# A nanobody against a DUF1918 protein

Our target is a DUF1918 domain-containing protein from Streptomycetaceae.

Target sequence: MQRVMQTLEVMPDGVRRGDVIAVGGIPHRVRDVRELRGRRKRLEFEDGNVFVLGPWVAVKVARDRNAGGGPVRHWR

Starting nanobody, numbered sequentially along the chain: QVQLVESGGGSVQAGGSLRLSCAASGTISSIKVMGWFRQAPGKEREGVAALYPEFDYTYYADSVKGRFTVSLDNAKNTVYLQMNSLKPEDTALYYCAASRRLINFRKDEDKYDYWGQGTQVTVSA

Predicted starting complex, target first:
Amino acid sequence: MQRVMQTLEVMPDGVRRGDVIAVGGIPHRVRDVRELRGRRKRLEFEDGNVFVLGPWVAVKVARDRNAGGGPVRHWR
Amino acid sequence: QVQLVESGGGSVQAGGSLRLSCAASGTISSIKVMGWFRQAPGKEREGVAALYPEFDYTYYADSVKGRFTVSLDNAKNTVYLQMNSLKPEDTALYYCAASRRLINFRKDEDKYDYWGQGTQVTVSA
């Protein structure tokens, strides 16, 4: 299935696994998201690097338009 | 080990469109980023657009956002730069470049490993 990416601005609680985020101008794909104390988010990337987001900082993500995000979805 | 050959340059009037091609050959599976650069006479070379194939991620200079689109045809090992709504300020020699490393397109311009010879784009008023 071809990936069609879209750019979104999200708050940290809107970051999902599979999102691509540029850190230092270099793209990384999110593998895992965990909440830390103080409503911070710990992002683990597929390359093993970790990035911590503060609770009030919007970030730009590239997201597969075909990725499911709601309660009733079907996949192709 | 990678060869890059640009084509598709030419002359066009303002408002027109051109599509540049960058055909890649050699050990192209090692490429982590492809970039398009341009240099106008008397100016420094600047980054125009980049594509990171592993991530399906693209980046554009502010001056070309909304007008230029970079894409990849894996079957032909060719990267395209679709240039729409061209302006005289877009007149330049356009180069494609590639790196085997994940680098910052805007800040690491000196770290591209392979460069094409360039193709001229001329936009008349």
């Amino acid at each position: 299935m071809q990936r069609v990416m879209q750019t979104l601005e999200v708050m940290p609680d809107g970051v999902r696994r599979g999102d691509v985020i540029a850190v230092g101008g270099i793209p990384h794909r999110v593998r895992d998201v965990r909440e830390l104390r103080g409503r911070r988010k710990r992002l683990e990337f597929e390359d093993g690097n970790v990035f911590v987001l503060g609770p009030w900082v919007a970030v730009k993500v590239a997201r597969d338009r075909n990725a499911g995000g709601g309660p009733v979805r079907h996949w192709r | 080990q990678v060869q890059l050959v640009e084509s598709g340059g030419g002359s066009v009037q303002a408002g027109g469109s051109l599509r540049l091609s960058c055909a890649a050959s050699g050990t192209i599976s090692s490429i982590k980023v492809m970039g398009w650069f341009r240099q106008a006479p008397g100016k420094e070379r600047e980054g125009v657009a980049a594509l990171y194939p592993e991530f399906d991620y693209t980046y554009y200079a502010d001056s070309v956002k909304g007008r230029f689109t970079v894409s990849l045809d894996n079957a032909k090992n060719t990267v395209y730069l679709q240039m729409n709504s061209l302006k005289p300020e877009d007149t330049a020699l356009y180069y494609c470049a590639a790196s085997r490393r994940l680098i910052n397109f805007r800040k690491d311009e000196d770290k591209y490993d392979y460069w094409g010879q360039g193709t001229q784009v001329t936009v008349s008023a």

Every structure and outcome here is a model's prediction, and none has been checked by experiment.

## CDR2, CDR3 and the surface around target P27

We begin with Y57→T/I103→V/Y112→F, which is predicted to bind better than the starting nanobody. In CDR2, Y57 lay against target V20, P27 and A62, while the smaller threonine reaches only V20. The pose shifts, and binder Y59 settles against target A22 and P27, perhaps making up for the lost ring. In CDR3, position 103 only grazes the target and 112 makes no lasting contact, before or after. We cannot credit any single swap, but all three carry forward as our template, the best design so far.

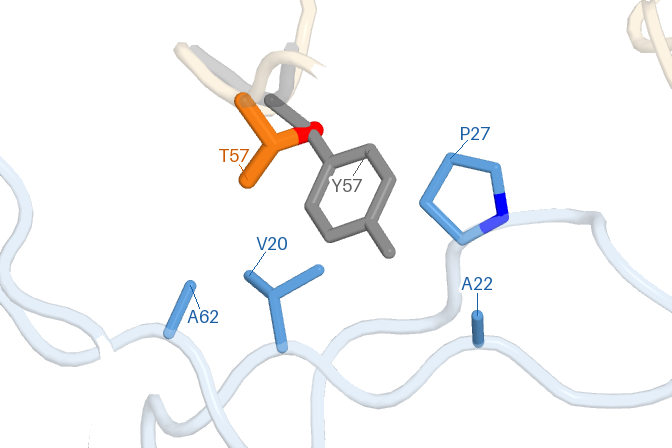
Binder Y57→T is shown near target V20, A22, P27 and A62, with the old side chain gray, the new one orange and target residues blue. These views use one predicted model apiece and draw its polar contacts as dashes; the description keeps to bonds found in a majority of the models.

With D56→E/N104→L, predicted binding is much worse, and the model cannot place the nanobody reliably. Binder D56 rested against target R3 and M5, while N104 touched target G25 and hydrogen-bonded to the backbone of G24. A leucine side chain cannot make such a bond, though the longer acid at 56 may also be responsible.

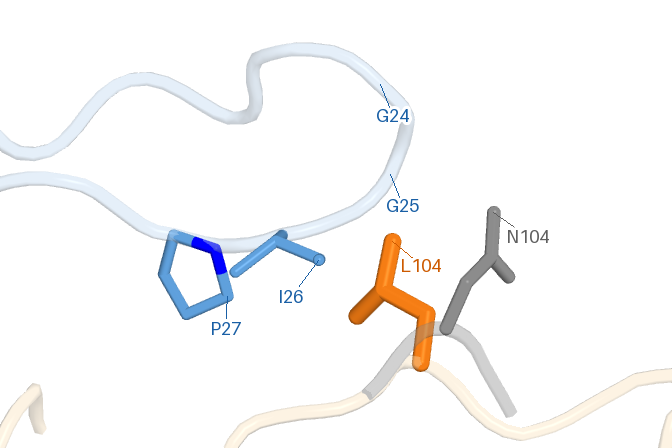
Binder N104→L is laid onto the template's pose beside target G24, G25, I26 and P27.

Next comes Y52→F/Y59→F, predicted to bind worse. Each swap removes a hydroxyl, and both rings keep their partners: target P27 for position 52, and A22 and P27 for 59. Elsewhere, binder D56 gains a salt bridge with target R3, while binder N104 loses touch with target G25. These contacts do not clearly explain the decline.

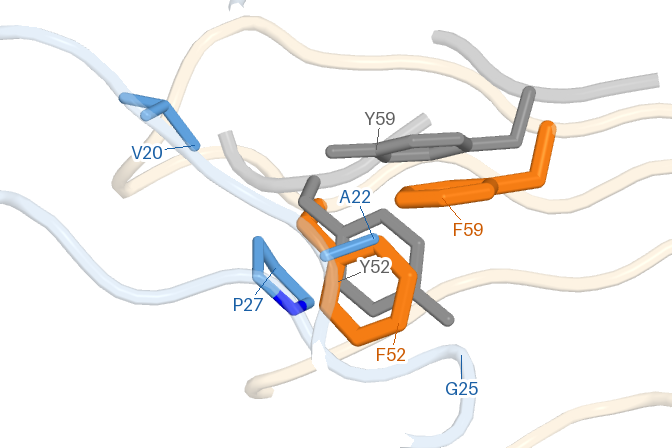
Binder Y59→F/Y52→F appears with target V20, A22, G25 and P27.

T57→S/L102→I is also predicted to bind worse than the template. Without threonine's methyl group, binder residue 57 goes from resting on target V20 to merely brushing V20 and P27. In CDR3, L102 only skimmed target I26, whereas isoleucine sits against P27. That new contact may not make up for the looser fit at 57.

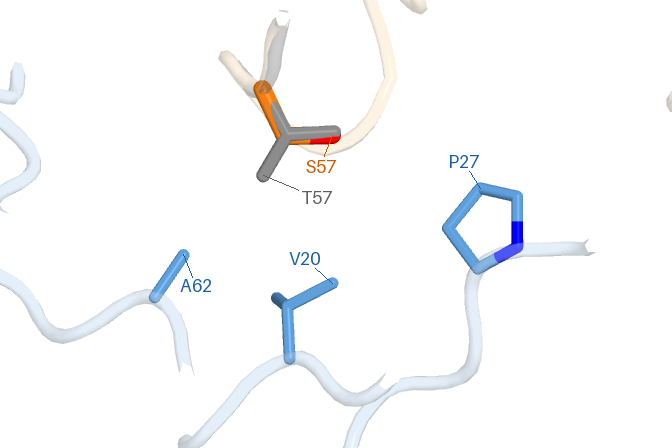
Binder T57→S is drawn with target V20, P27 and A62.

## The middle of CDR2 and the target strand from P27 to R29

For F55→K/D56→Y, the model predicts much worse binding and finds no dependable pose. Look at where binder F55 sits in the template: against target V20, P27, H28 and R29. Lysine replaces that flat, nonpolar ring with a flexible chain and brings a positive charge toward R29, a plausible mismatch. Tyrosine also adds bulk beside target R3 and M5, so the cause may be shared.

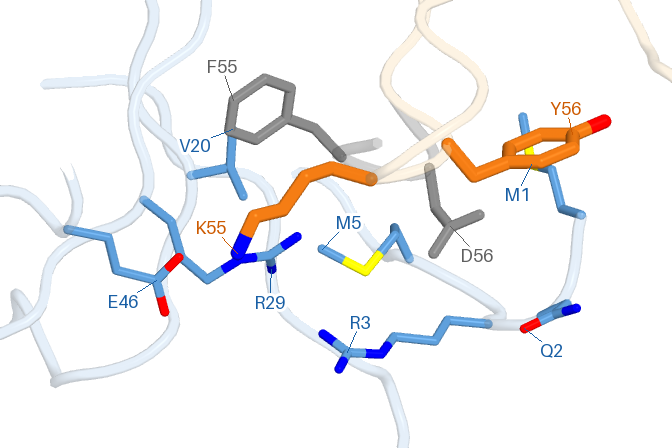
Binder D56→Y/F55→K is laid onto the template's pose among target M1, Q2, R3, M5, V20, R29 and E46.

L51→I/F55→L is predicted to bind much worse, with the docking again uncertain. Binder L51 had no persistent target contact, although a branched isoleucine could alter how CDR2 is supported. Leucine keeps position 55 nonpolar but offers less surface to target V20 and P27 through R29. So hydrophobicity alone may not be enough there.

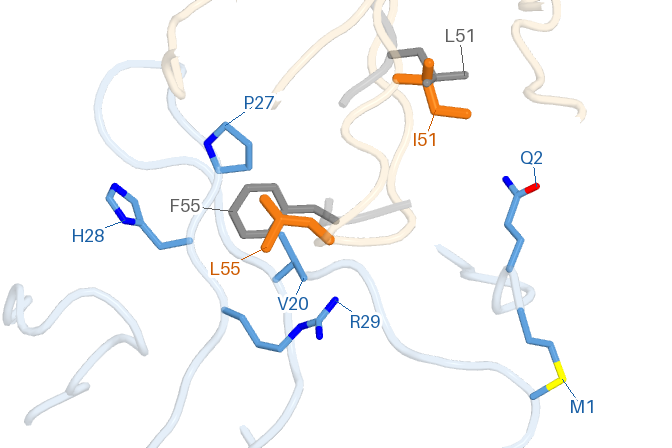
Binder F55→L/L51→I is shown with target M1, Q2, V20, P27, H28 and R29.

Now take F55→W/D56→V/Y59→L: predicted binding is far worse, and no convincing complex emerges. Tryptophan is aromatic, but may be too large for the site phenylalanine occupied. At the same time, valine removes the acid beside target R3, and leucine removes the ring against target A22 and P27. Any of these could contribute.

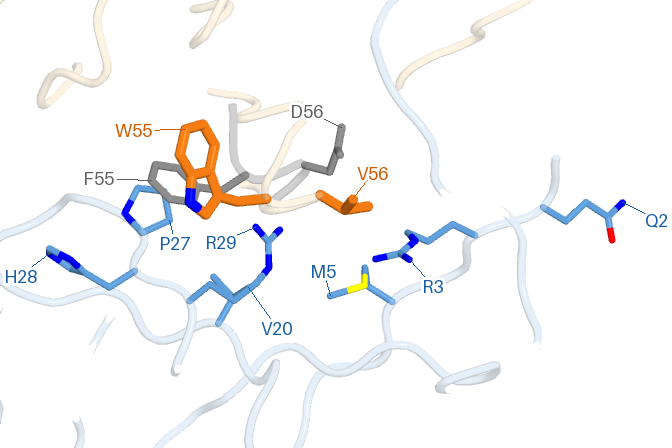
Binder F55→W/D56→V appears among target Q2, R3, M5, V20, P27, H28 and R29.

F55→D/L102→F likewise is predicted to bind much worse, leaving the pose unresolved. Aspartate might in principle pair with target R29, but it is a poor substitute for a ring against V20 and P27. Phenylalanine at 102 also puts a larger group where leucine just grazed target I26.

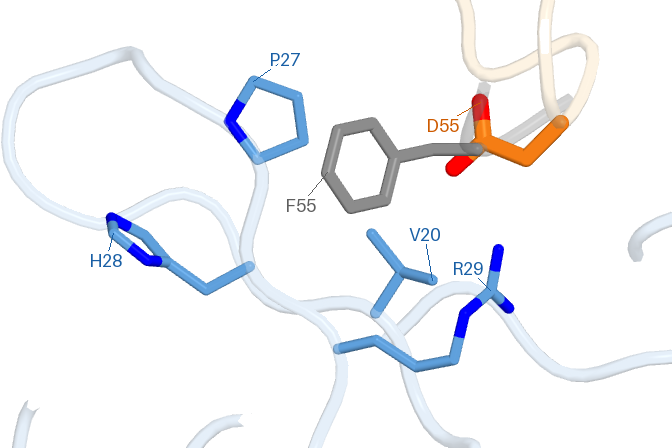
Binder F55→D is laid onto the template's pose beside target V20, P27, H28 and R29.

The design with L51→I/F55→L/N104→K is predicted to bind far worse and cannot be docked with confidence. Lysine replaces the short amide that bonded to the backbone of target G24. But we have seen the other two swaps lose the pose without it, so we learn only that lysine does not rescue them.

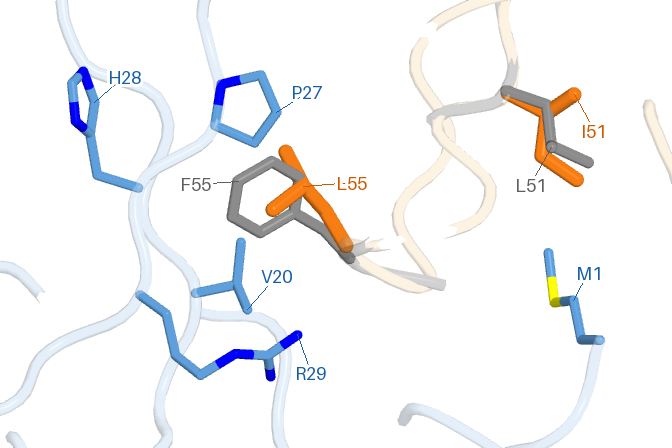
Binder F55→L/L51→I is laid onto the template's pose with target M1, V20, P27, H28 and R29.

## CDR2 and the target's N-terminal stretch

With D56→R/T57→Y, the nanobody is predicted to bind better. Where aspartate touched target R3 and M5, arginine runs along Q2 through M5 and forms a salt bridge with target D64. It also hydrogen-bonds to the backbone of R3, and its own backbone bonds to that of M5. The restored Y57 covers target V20, P27 and A62 again, while binder Y59 gives up A22 and P27.

The interface spreads, too. Binder P53 and framework L72 make backbone hydrogen bonds to target Q2, and binder T58 meets target V4. Arginine's reach and charge plausibly help secure the target's N-terminus, though the two swaps are not tested separately. Both enter the template.

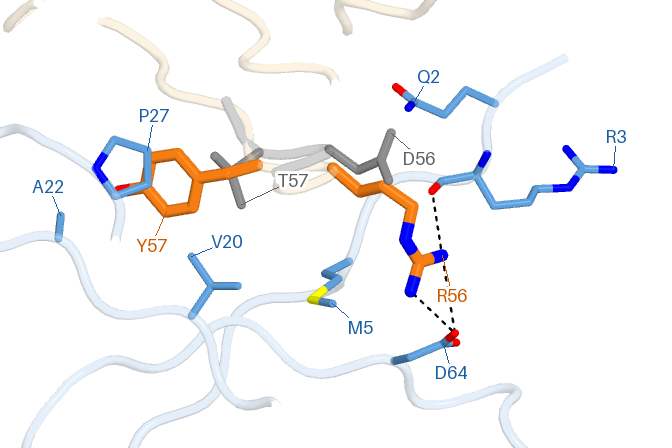
Binder D56→R/T57→Y is drawn with target Q2, R3, M5, V20, A22, P27 and D64.

Against this new template, Y52→L/F55→R/Y57→F is predicted to bind much worse, with no trustworthy pose. All three original rings touched target P27, and aromatic faces suit proline well. Two of those rings are now gone, the third has lost its hydroxyl, and position 55 brings a positive charge toward target R29. The aromatic cluster probably matters, but we cannot apportion the loss.

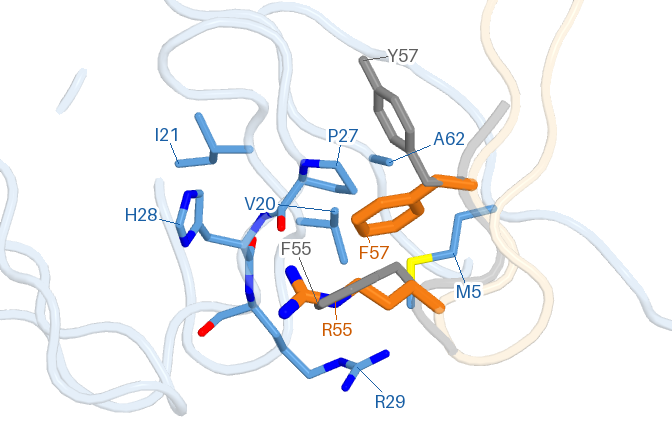
Binder F55→R/Y57→F is laid onto the template's pose among target M5, V20, I21, P27, H28, R29 and A62.

## CDR2 beside target R29 and E46

E54→H, a single swap, is predicted to bind better. Binder E54 made a backbone hydrogen bond to target R29. Histidine keeps it and adds hydrogen bonds to R29 and E46. Its ring can both donate and accept, which seems to suit neighbors of opposite charge, and removing glutamate may ease repulsion from E46. Here we can credit the swap itself, and H54 joins the template.

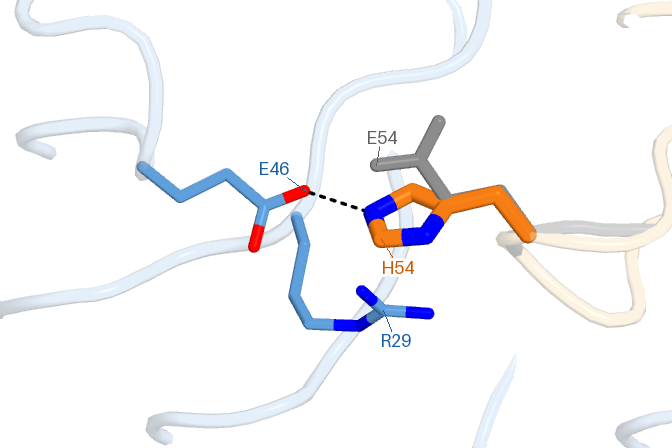
Binder E54→H is shown with target R29 and E46.

## The target's N-terminus and the I26–P27 surface

Predicted binding is much worse for L51→Y/L102→N. In the template, binder L102 now lies against target I26 and P27, and asparagine trades that nonpolar contact for a hydrogen bond to the P27 backbone. Binder L51 only brushed target Q2 and V4; tyrosine presses against V4, and binder Y59 picks up target G25. However, framework L72 loses its bond and contact with target Q2, and framework D73 leaves target M1. The new contacts apparently do not repay those losses.

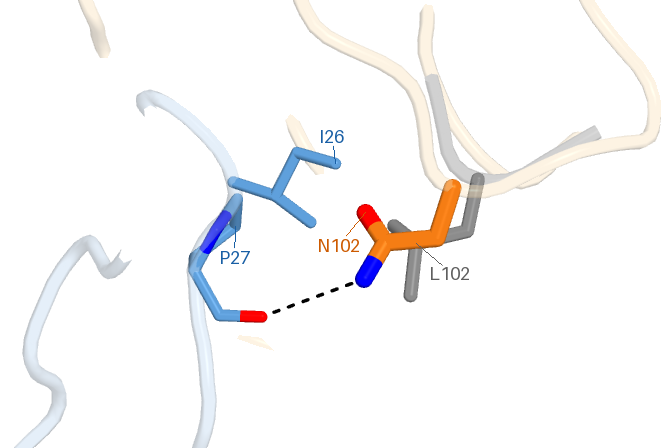
Binder L102→N appears beside target I26 and P27.

R56→Y/Y57→F/L102→F is predicted to bind far worse, and the model settles on no reliable arrangement. Tyrosine at 56 cannot form arginine's salt bridge with target D64. Position 57 also loses its hydroxyl near target V20, P27 and A62, and 102 grows bulkier against target I26 and P27. The missing arginine is a reasonable suspect, but not the only one.

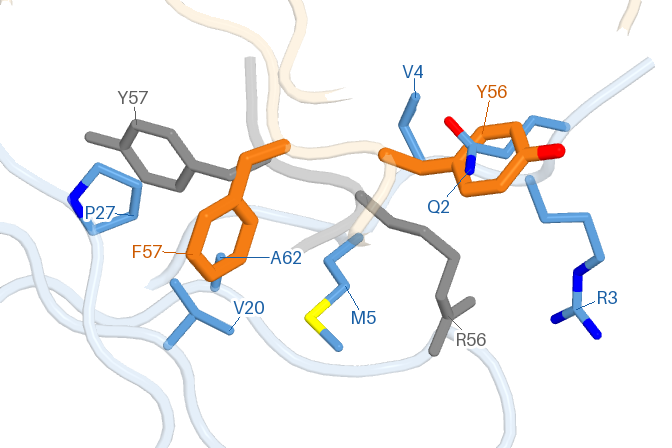
Binder Y57→F/R56→Y is laid onto the template's pose with target Q2, R3, V4, M5, V20, P27 and A62.

For T58→V/L102→M, the prediction is worse binding. Both swaps keep their partners, target V4 for position 58 and I26 and P27 for 102. The losses appear elsewhere: binder P53 no longer bonds to target Q2, H54 loses its bond to target E46, and R56 rests less closely on target R3. A small rearrangement of CDR2 could account for this, but the contacts do not say which swap causes it.

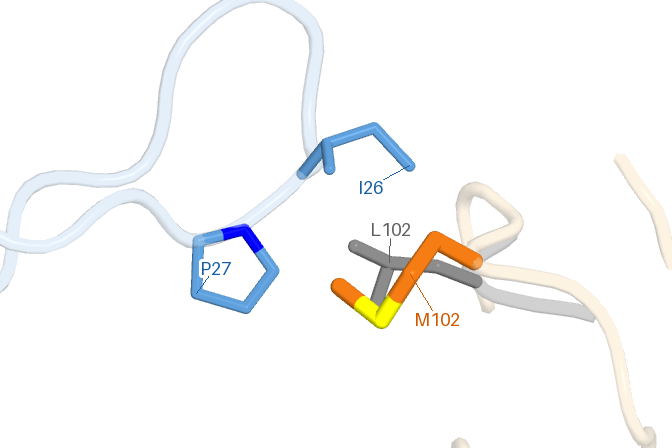
Binder L102→M is drawn with target I26 and P27.

R56→T/L102→I is predicted to bind much worse, with the nanobody's position left in doubt. Threonine is short and uncharged, so it is unlikely to follow the target's N-terminal stretch and cannot form a salt bridge with D64. Isoleucine also changes the shape presented to target I26 and P27.

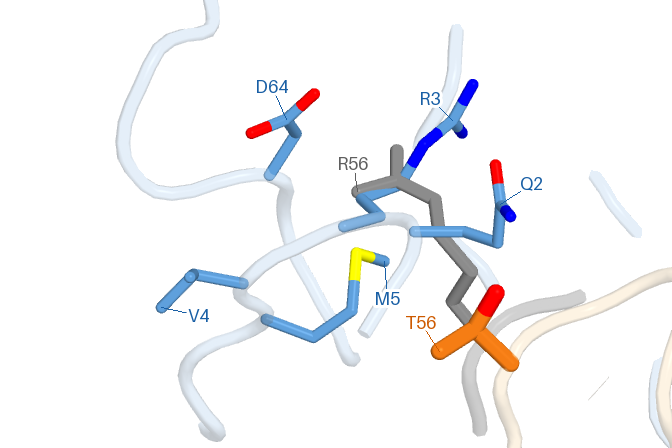
Binder R56→T is shown among target Q2, R3, V4, M5 and D64.

With L51→I/R56→H/T58→I, predicted binding is again far worse. Histidine still touches target R3 and M5, but lacks arginine's hydrogen bonds and its salt bridge with D64. Neither isoleucine holds a lasting target contact, so the contact with V4 goes, and binder P53 and L72 lose their bonds to target Q2. The grip on the N-terminus appears to loosen as a whole.

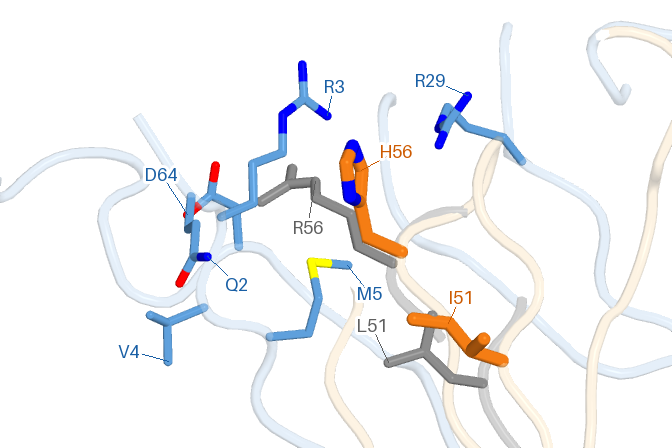
Binder R56→H/L51→I appears with target Q2, R3, V4, M5, R29 and D64.

## The whole interface

Our best design is the template that gained H54. It differs from the start by E54→H/D56→R/I103→V/Y112→F, with position 57 back at tyrosine. It is predicted to bind far better than the starting nanobody, and its interface is modelled with confidence.

Final sequence: QVQLVESGGGSVQAGGSLRLSCAASGTISSIKVMGWFRQAPGKEREGVAALYPHFRYTYYADSVKGRFTVSLDNAKNTVYLQMNSLKPEDTALYYCAASRRLVNFRKDEDKFDYWGQGTQVTVSA

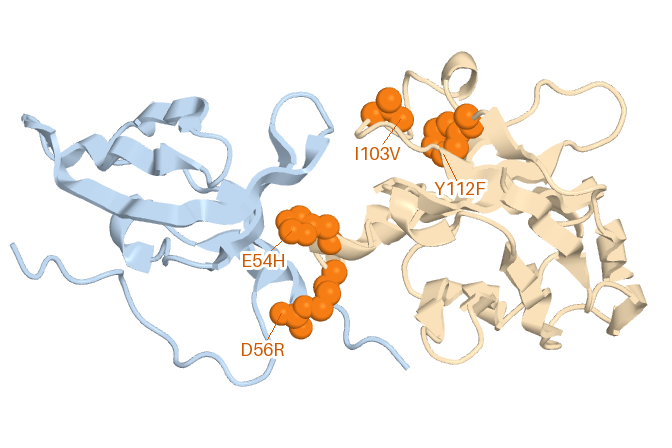
The whole final complex is shown with the target pale blue, the binder pale orange and the side chains that differ from the start as orange spheres.

So what does this target want? The predictions favor an interface carried mainly by CDR2, with binder Y52, F55 and Y57 around target P27, and the latter two also covering V20. Every design that replaces F55 loses a reliable pose, though each carries other swaps too. Position 57 is more tolerant, since threonine also appears in an improved design.

They favor a long, positive side chain at binder position 56, where arginine follows the target's N-terminus and reaches D64. Binder P53, T58 and the framework's L72, D73 and Y80 complete that grip. At 54, histidine is preferred to glutamate for bonding to target R29 and E46, the only gain traced to a single swap. In CDR3, the favored design keeps a nonpolar L102 against target I26 and P27, and the amide of N104 by the G24 backbone.

On this computed evidence, we would avoid replacing F55, shortening or neutralizing R56, and making changes that pull CDR2 or the framework away from target Q2.